A lysine on one helix draws much of the attention at this site: three neighboring residues of the binder reach it, through both greasy contact and hydrogen bonds. The target is an HD domain protein from Bacteroidales, and the binder is a nanobody, whose three CDR loops do the gripping. HD domains are a widespread helical fold named for conserved histidine and aspartate residues. Poses and outcomes alike are computed predictions, and no experiment has checked them.

Target sequence: MLGNQEKSIVQCAAALACQLHRGQVDKAGVDYFTGHLTTVAKMGSTWQEQIIGYLHDASEDTPNSVEQVLNLLDEKLESLLSDSDREEFTVALRLLNHHLAPDRETYIQRIKRNALAKAVKMHDLTHNMDLSRLPNPTRKDYERVKRYKKEYDYLSKL

Starting nanobody: QVQLVESGGGVVQTGDSLMLSCTVSGHLLEFGNMGWFRQTPRKQREFVAAILDLLNKIIYGNSVKGRFTVSRDNAKNMVYLRMNSLKPEDTAVYFCAVTWSLLRELLKESGWKYWGQGTQVTVSS

The two are predicted to dock like this:
């Protein structure tokens, strides 16, 4: 159960994600914040998973580094993140930015070793594997879901 | 297009077991979630069980949990419902269904896209 401070931090992360992704849409033309990011965040069972769910694409899909994203989050907060929370979020957000890995296989392998990044990535993959979101899936869409299924299975094993 | 055909229904006694089968045409089983619903006269279809293969997850309705087992054979495009310890309350038309949604209301009929014609199961006292 989230305390008032934790709910406030999650709301600030949502507001930041909304601002950073303004005007972005997914492959089906659905608003990226209200659609994908909010869906992934709401799958989170902890406040940390919810925050990272909202922000997981910020450094990948906007002109902001992970450090810049967290500085912007801190500007919205009444109290700064503790050093340990900020470190945990920095590590997870860097792992979730695929541009910082040399290839897709390494990207997923590194994510598996971190519990927070893994949980958020599995939520991300779940939403991305939902073919009902696409009115007319192409062969490329099916092949992408096959890859995501393999990654999901790999992450779900202990 | 997807077509689903149920079979294996019939008349059985309380306490008996029965296995229903669903043949799926259309070769989309790998991407689809498969489920079973049942319907008695004058009622809406009740969720029985589902397999969400993409998430490696199986869900059962509360009234059948522990007595029914759902399974699928992807090579044959078949879905099965093993029903044990049958009760008169299990008397219904049983429907197989498929959906590609992973997050919509899968416990409700509205979450499912294609349906079979149904097979009658009758459990005598």
């Amino acid at each position: 159960m989230l305390g008032n401070q934790e709910k406030s931090i999650v709301q600030c992360a949502a507001a930041l994600a909304c601002q950073l992704h303004r005007g972005q849409v997914d492959k089906a033309g659905v608003d990226y914040f209200t659609g994908h990011l909010t869906t992934v965040a709401k799958m989170g069972s902890t406040w940390q998973e919810q925050i990272i769910g909202y922000l997981h694409d910020a450094s990948e899909d906007t002109p902001n580094s992970v450090e810049q994203v967290l500085n912007l989050l801190d500007e919205k907060l009444e109290s700064l993140l503790s050093d340990s929370d900020r470190e945990e979020f920095t590590v997870a957000l860097r792992l979730l930015n695929h541009h910082l890995a040399p290839d897709r296989e390494t990207y997923i392998q590194r994510i598996k070793r971190n519990a927070l990044a893994k949980a958020v990535k599995m939520h991300d993959l779940t939403h991305n594997m939902d073919l009902s979101r696409l009115p007319n899936p192409t062969r490329k869409d099916y092949e992408r879901v096959k890859r995501y299924k393999k990654e999901y299975d790999y992450l779900s094993k202990l | 297009q997807v077509q689903l055909v149920e079979s294996g229904g019939g008349v059985v006694q309380t306490g008996d077991s029965l296995m229903l089968s669903c043949t799926v045409s259309g070769h989309l089983l790998e991407f689809g979630n498969m489920g079973w619903f049942r319907q008695t006269p004058r009622k809406q279809r009740e969720f029985v069980a589902a397999i969400l293969d993409l998430l490696n997850k199986i869900i059962y309705g509360n009234s059948v949990k522990g007595r029914f087992t759902v399974s699928r054979d992807n090579a044959k495009n078949m879905v099965y419902l093993r029903m044990n310890s049958l009760k008169p309350e299990d008397t219904a038309v049983y429907f197989c269904a498929v959906t590609w949604s992973l997050l919509r209301e899968l416990l409700k009929e509205s979450g499912w896209k294609y349906w079979g014609q149904g097979t009658q199961v009758t459990v005598s006292s």

Numbering runs sequentially along each chain, so nanobody positions do not follow an antibody scheme. The lysine is K149 of the target. In CDR2 of the starting binder, D53 and L54 each make a backbone hydrogen bond to it, L54 also lies against it along with M129 and V145, and N56 hydrogen-bonds to both K149 and D153. Next door, L55 rests on T126 and Y152. CDR1 contributes F31, which covers L131, Y142, V145 and K146. CDR3 brings W100 onto L131, L102 onto M129 and D130 with a backbone hydrogen bond to D130, and L103 onto M43 and H127. The target surface is thus mostly helical and mixed: greasy patches edged by lysines, with the acidic loop residue D130 among them. This binder is the first template, the design against which each new one is compared.

L107R, in CDR3, is predicted to be harmless, with no real change in either direction, and the template stays as it is. Neither the binder's original leucine nor the new arginine holds a steady contact with the target. Swapping a greasy side chain for a long, positive one probably matters little here because the position lies outside the working interface.

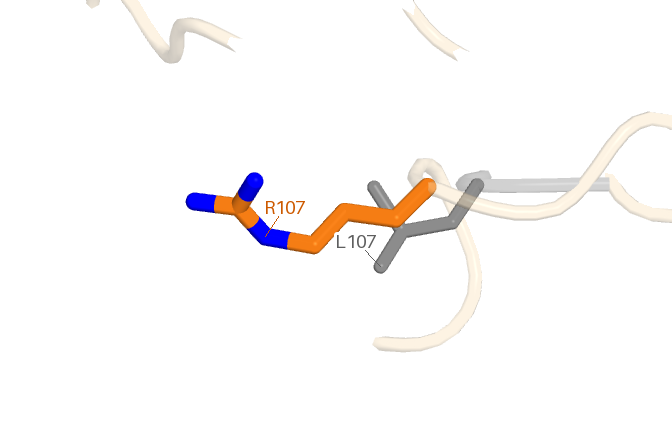
L107R in CDR3 of the binder, with the old side chain gray and the new one orange; no target residue, which would be blue, is close enough to be drawn. The close-ups each come from a single predicted structure, whose polar contacts are dashed; some don't hold up in repeat predictions, and the text doesn't count them.

L55F, in CDR2, is expected to hurt badly, so the template is kept. The leucine rests on T126 and Y152 of the target; with phenylalanine, the model finds no pose it can trust. Both side chains are greasy, so lost hydrophobicity is an unlikely cause. The larger ring may simply be too big for the space that leucine fills.

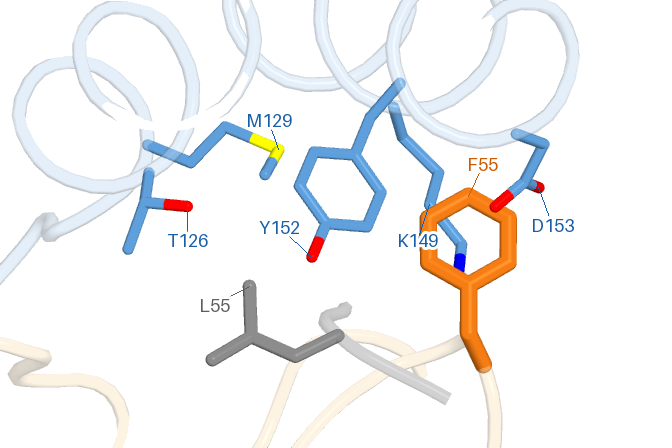
L55F laid onto the template's pose, with target residues T126, M129, K149, Y152 and D153.

N33D, in CDR1, is strongly disfavored by the calculation, and the template does not change. N33 has no steady contact with the target, and the aspartate version yields no reliable pose. The mutation adds a negative charge at nearly constant size, but the contacts do not show why that should cost so much.

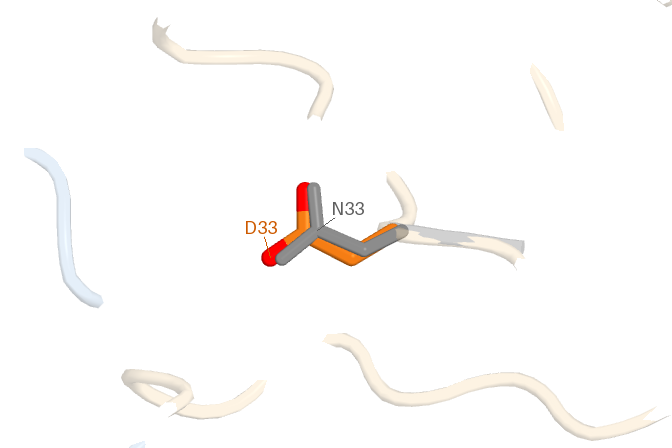
N33D laid onto the template's pose; no target residue is close enough to be drawn.

D53L + L54D, side by side in CDR2, together are predicted to impair binding severely, and the template stands. Before the change, both residues make backbone hydrogen bonds to K149, and L54 also covers M129, V145 and K149. Afterwards no dependable pose remains. The swap puts an acid where a greasy side chain met M129 and V145, a plausible source of trouble, but the pair cannot show which mutation does the damage.

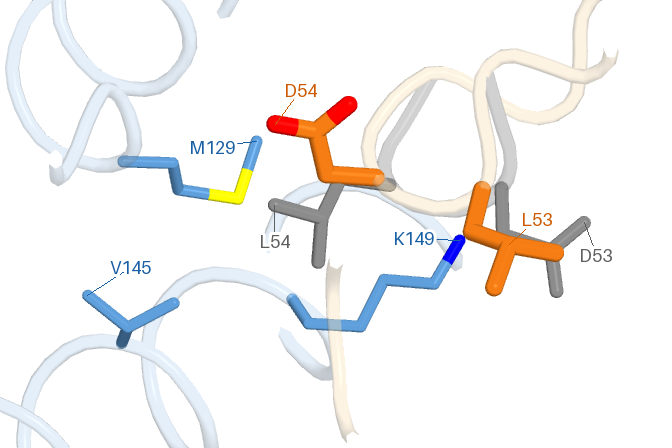
D53L + L54D laid onto the template's pose, with target residues M129, V145 and K149.

L28G, in CDR1, is favored by the calculation, a plain gain, and the mutated design becomes the new template. The leucine has no steady contact with the target, and the glycine only grazes Y142. Changes appear elsewhere: W100 now also touches S132, and L102 also reaches T126. Removing a bulky side chain may let the neighboring loops settle more closely, though the contacts suggest this rather than prove it.

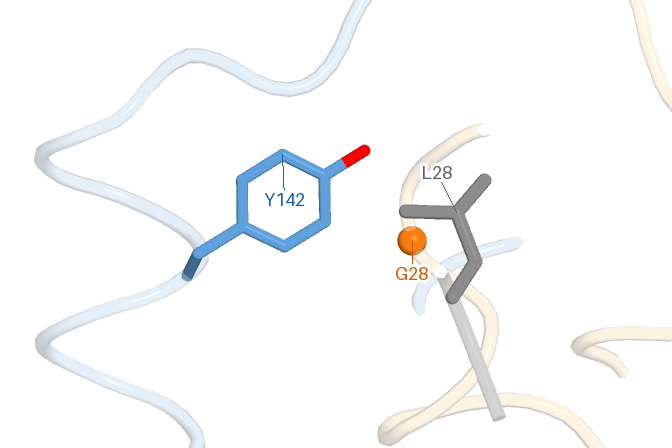
L28G in CDR1 of the binder, with target residue Y142.

W100K + L102K, both in CDR3, are together expected to hurt a great deal, so the template with G28 is retained. W100 lies on L131 and S132, while L102 covers T126, M129 and D130 and makes a backbone hydrogen bond to D130. With two lysines the model no longer commits to a pose. Although D130 is acidic, the likelier reading is that two charged side chains make poor substitutes for greasy ones against L131 and M129. The blame cannot be divided between them from this design alone.

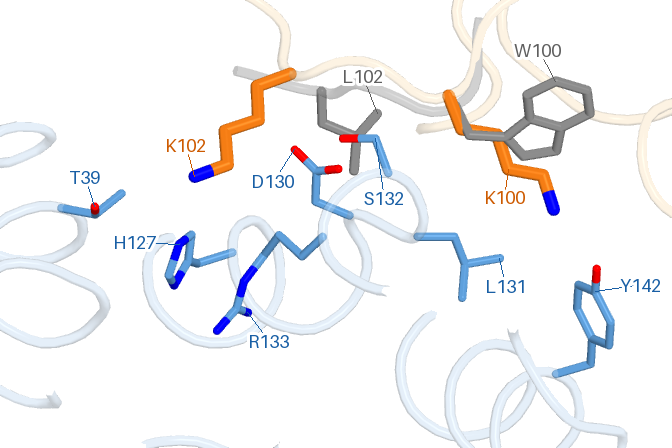
W100K + L102K laid onto the template's pose, with target residues T39, H127, D130, L131, S132, R133 and Y142.

R104G, in CDR3, is predicted to be helpful, again by a plain margin, and it is carried forward into the template. Neither arginine nor glycine has a steady contact with the target at this position. The mutation removes a long, positively charged side chain, but the listed contacts leave the gain unexplained.

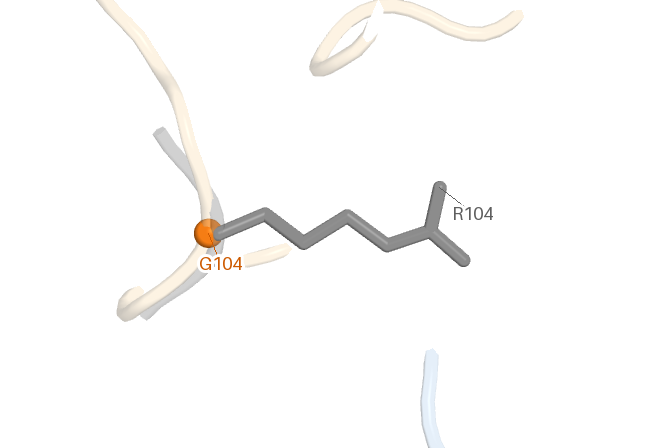
R104G in CDR3 of the binder; no target residue is close enough to be drawn.

F31M, in CDR1, lowers predicted affinity, and the template keeps its phenylalanine. The contact partners are identical before and after: L131, Y142, V145 and K146 of the target. What changes is the character of the side chain, from a flat aromatic ring to a flexible, unbranched chain. The ring may suit this mixture of greasy, aromatic and lysine side chains better, even though methionine reaches them all.

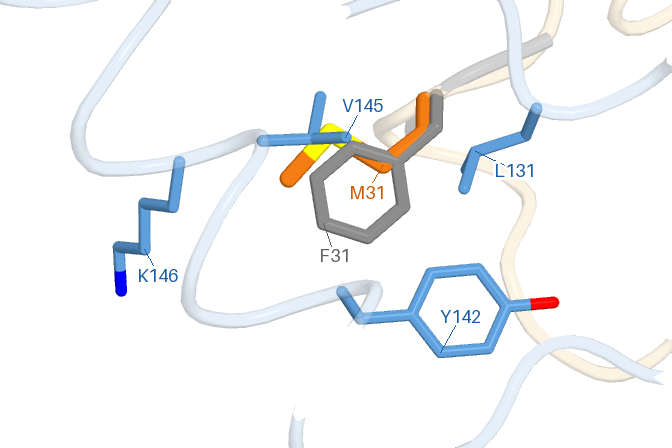
F31M in CDR1 of the binder, with target residues L131, Y142, V145 and K146.

E109P, late in CDR3, leaves predicted affinity about where it was, and the template is unchanged. Glutamate and proline alike have no steady contact with the target. The loss of a negative charge seems to be tolerated here, probably because the position takes no direct part in the interface.

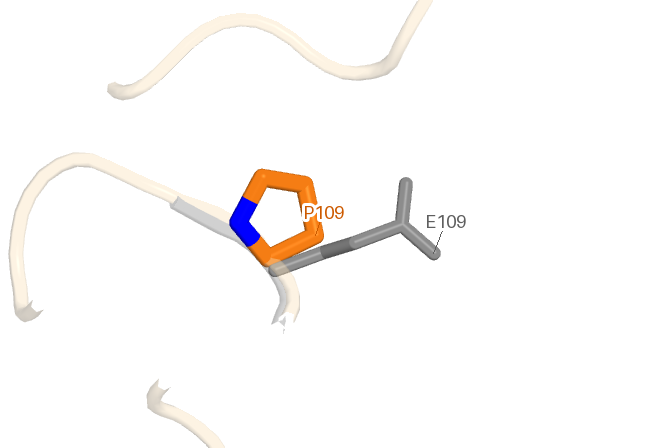
E109P in CDR3 of the binder; no target residue is close enough to be drawn.

L55M, back in CDR2, is predicted to be harmful, though less so than phenylalanine at the same position, and the template retains leucine. Methionine still meets T126 and Y152, but the neighboring L54 loses its contact with M129. A longer greasy side chain apparently does not replace the compact leucine without disturbing its surroundings.

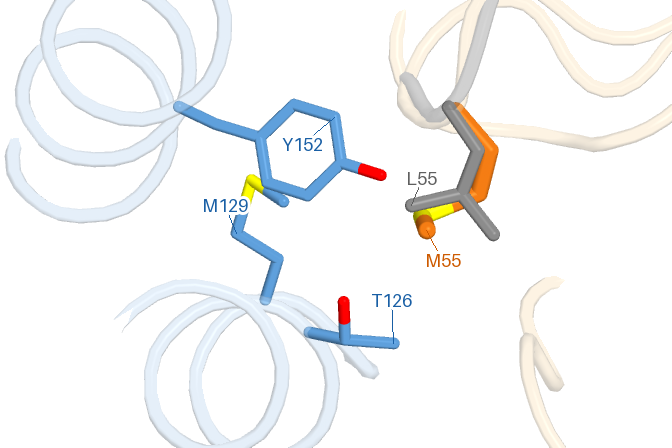
L55M in CDR2 of the binder, with target residues T126, M129 and Y152.

D53E + L103T, one in CDR2 and one in CDR3, together raise predicted affinity plainly, and both enter the template. E53 keeps the backbone hydrogen bond to K149 that D53 made. At 103, leucine covers M43, T126 and H127; threonine gives up T126, keeps the other two, and adds T39. It also gains hydrogen bonds to D130, one of them through its backbone. A small polar side chain beside an acidic residue is a reasonable source of the gain, but D53E was never tried alone, so the credit remains shared.

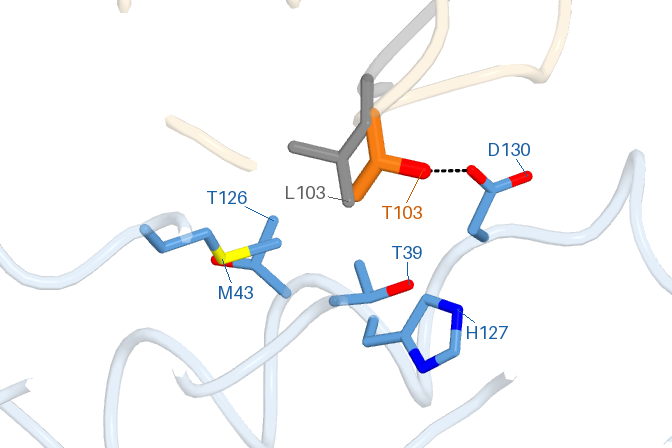
L103T, from the D53E + L103T design, with target residues T39, M43, T126, H127 and D130.

L54Y + L55N, adjacent in CDR2, are together strongly disfavored by the calculation, and the template is kept. L54 covers M129, V145 and K149 and bonds to K149 through its backbone, while L55 sits on T126 and Y152. The double mutant has no pose worth trusting. One mutation brings a bulkier, partly polar ring and the other a polar side chain, and either could spoil a greasy contact; the design does not separate them.

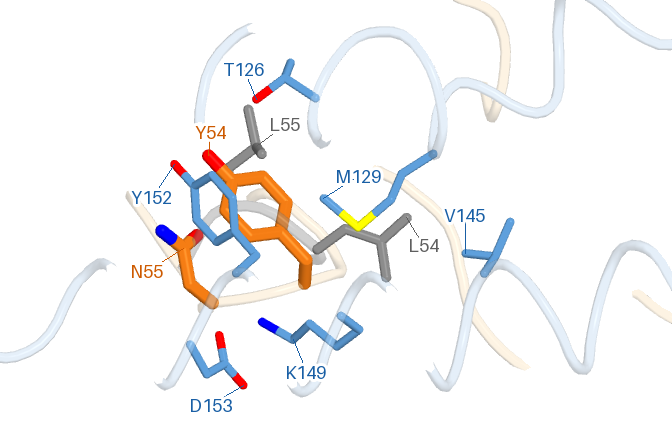
L54Y + L55N laid onto the template's pose, with target residues T126, M129, V145, K149, Y152 and D153.

L55K, at the same CDR2 position, is predicted to weaken binding drastically, and the template stays put. Lysine still touches T126 but loses Y152, and over in CDR3 the backbone hydrogen bond from T103 to D130 disappears. A charged side chain is probably a poor replacement for leucine at this greasy contact.

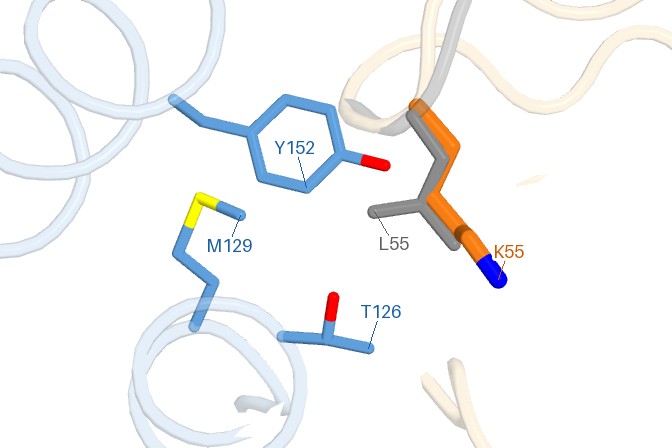
L55K in CDR2 of the binder, with target residues T126, M129 and Y152.

S101Y, in CDR3, is expected to hurt, and the template keeps its serine. S101 makes only glancing contact with D130 and S132; tyrosine settles more firmly on S132. More contact does not bring a better prediction here. The added bulk may strain a tight spot between W100 and L102, two residues already engaged with the target.

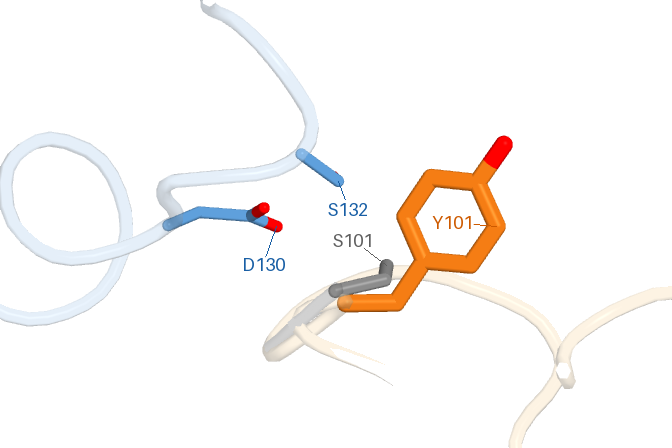
S101Y in CDR3 of the binder, with target residues D130 and S132.

W100Y, next to it in CDR3, makes no real difference to predicted affinity, so the template keeps tryptophan. Both side chains lie on L131 and S132. Tyrosine is smaller but still aromatic, and that shared character probably suffices.

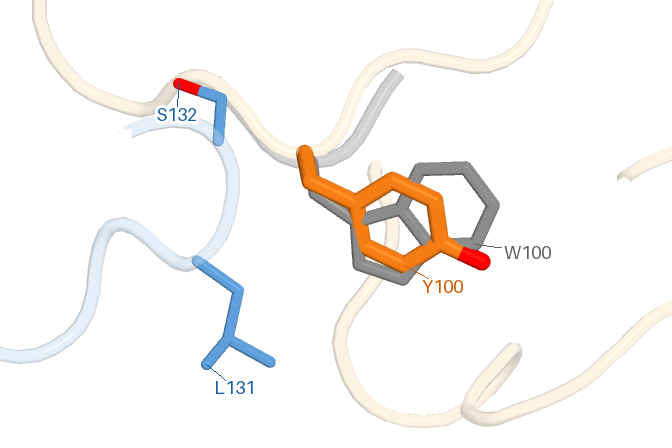
W100Y in CDR3 of the binder, with target residues L131 and S132.

L54E, in CDR2, is predicted to be severely harmful, and the template remains in place. Leucine's contacts with M129, V145 and K149, and its backbone bond to K149, give way to a design without a credible pose. An acid might look attractive near a lysine, but here its charge probably fits badly against M129 and V145.

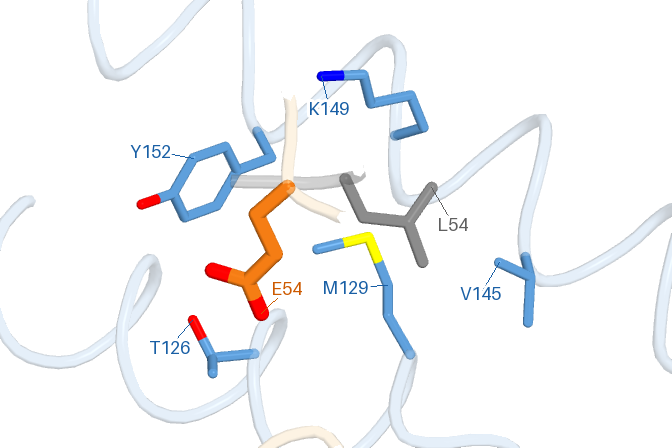
L54E laid onto the template's pose, with target residues T126, M129, V145, K149 and Y152.

The best design overall is therefore the template carrying L28G, R104G, D53E and L103T. Its predicted affinity is far above the starting binder's, and its modelled interface is confident.

Final nanobody: QVQLVESGGGVVQTGDSLMLSCTVSGHGLEFGNMGWFRQTPRKQREFVAAILELLNKIIYGNSVKGRFTVSRDNAKNMVYLRMNSLKPEDTAVYFCAVTWSLTGELLKESGWKYWGQGTQVTVSS

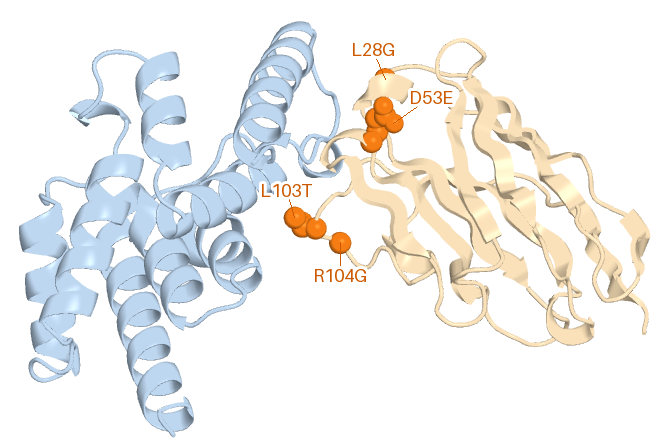
The whole final complex, with the target pale blue, the binder pale orange, and the side chains that differ from the starting binder shown as orange spheres.

For this target, the predictions favor a compact, greasy CDR2 tip. Position 55 wants leucine against T126 and Y152: phenylalanine, methionine and lysine all fare worse there. Position 54 also wants leucine, against M129, V145 and K149; glutamate alone is ruinous in the model, and the paired changes to aspartate or tyrosine fail too. K149 is better met by the backbone at 53 and 54 and by N56, which was never varied, than by an acid at 54. Glutamate at 53 is compatible with the best design, though its own effect is unknown.

Around that core, position 31 favors an aromatic ring over L131, Y142, V145 and K146, and position 100 accepts either tryptophan or tyrosine on L131 and S132. L102 serves T126, M129 and D130, and replacing it and W100 together with lysines is best avoided. At 103, a small polar threonine near D130 looks promising, with the doubt that it arrived alongside D53E. Position 101 is better left small.

Away from direct contact, glycine at 28 and at 104 is favored, while 107 and 109 appear tolerant of the changes tried. Distance from the target is no guarantee of safety, however: N33D is predicted to be very costly without touching the target at all.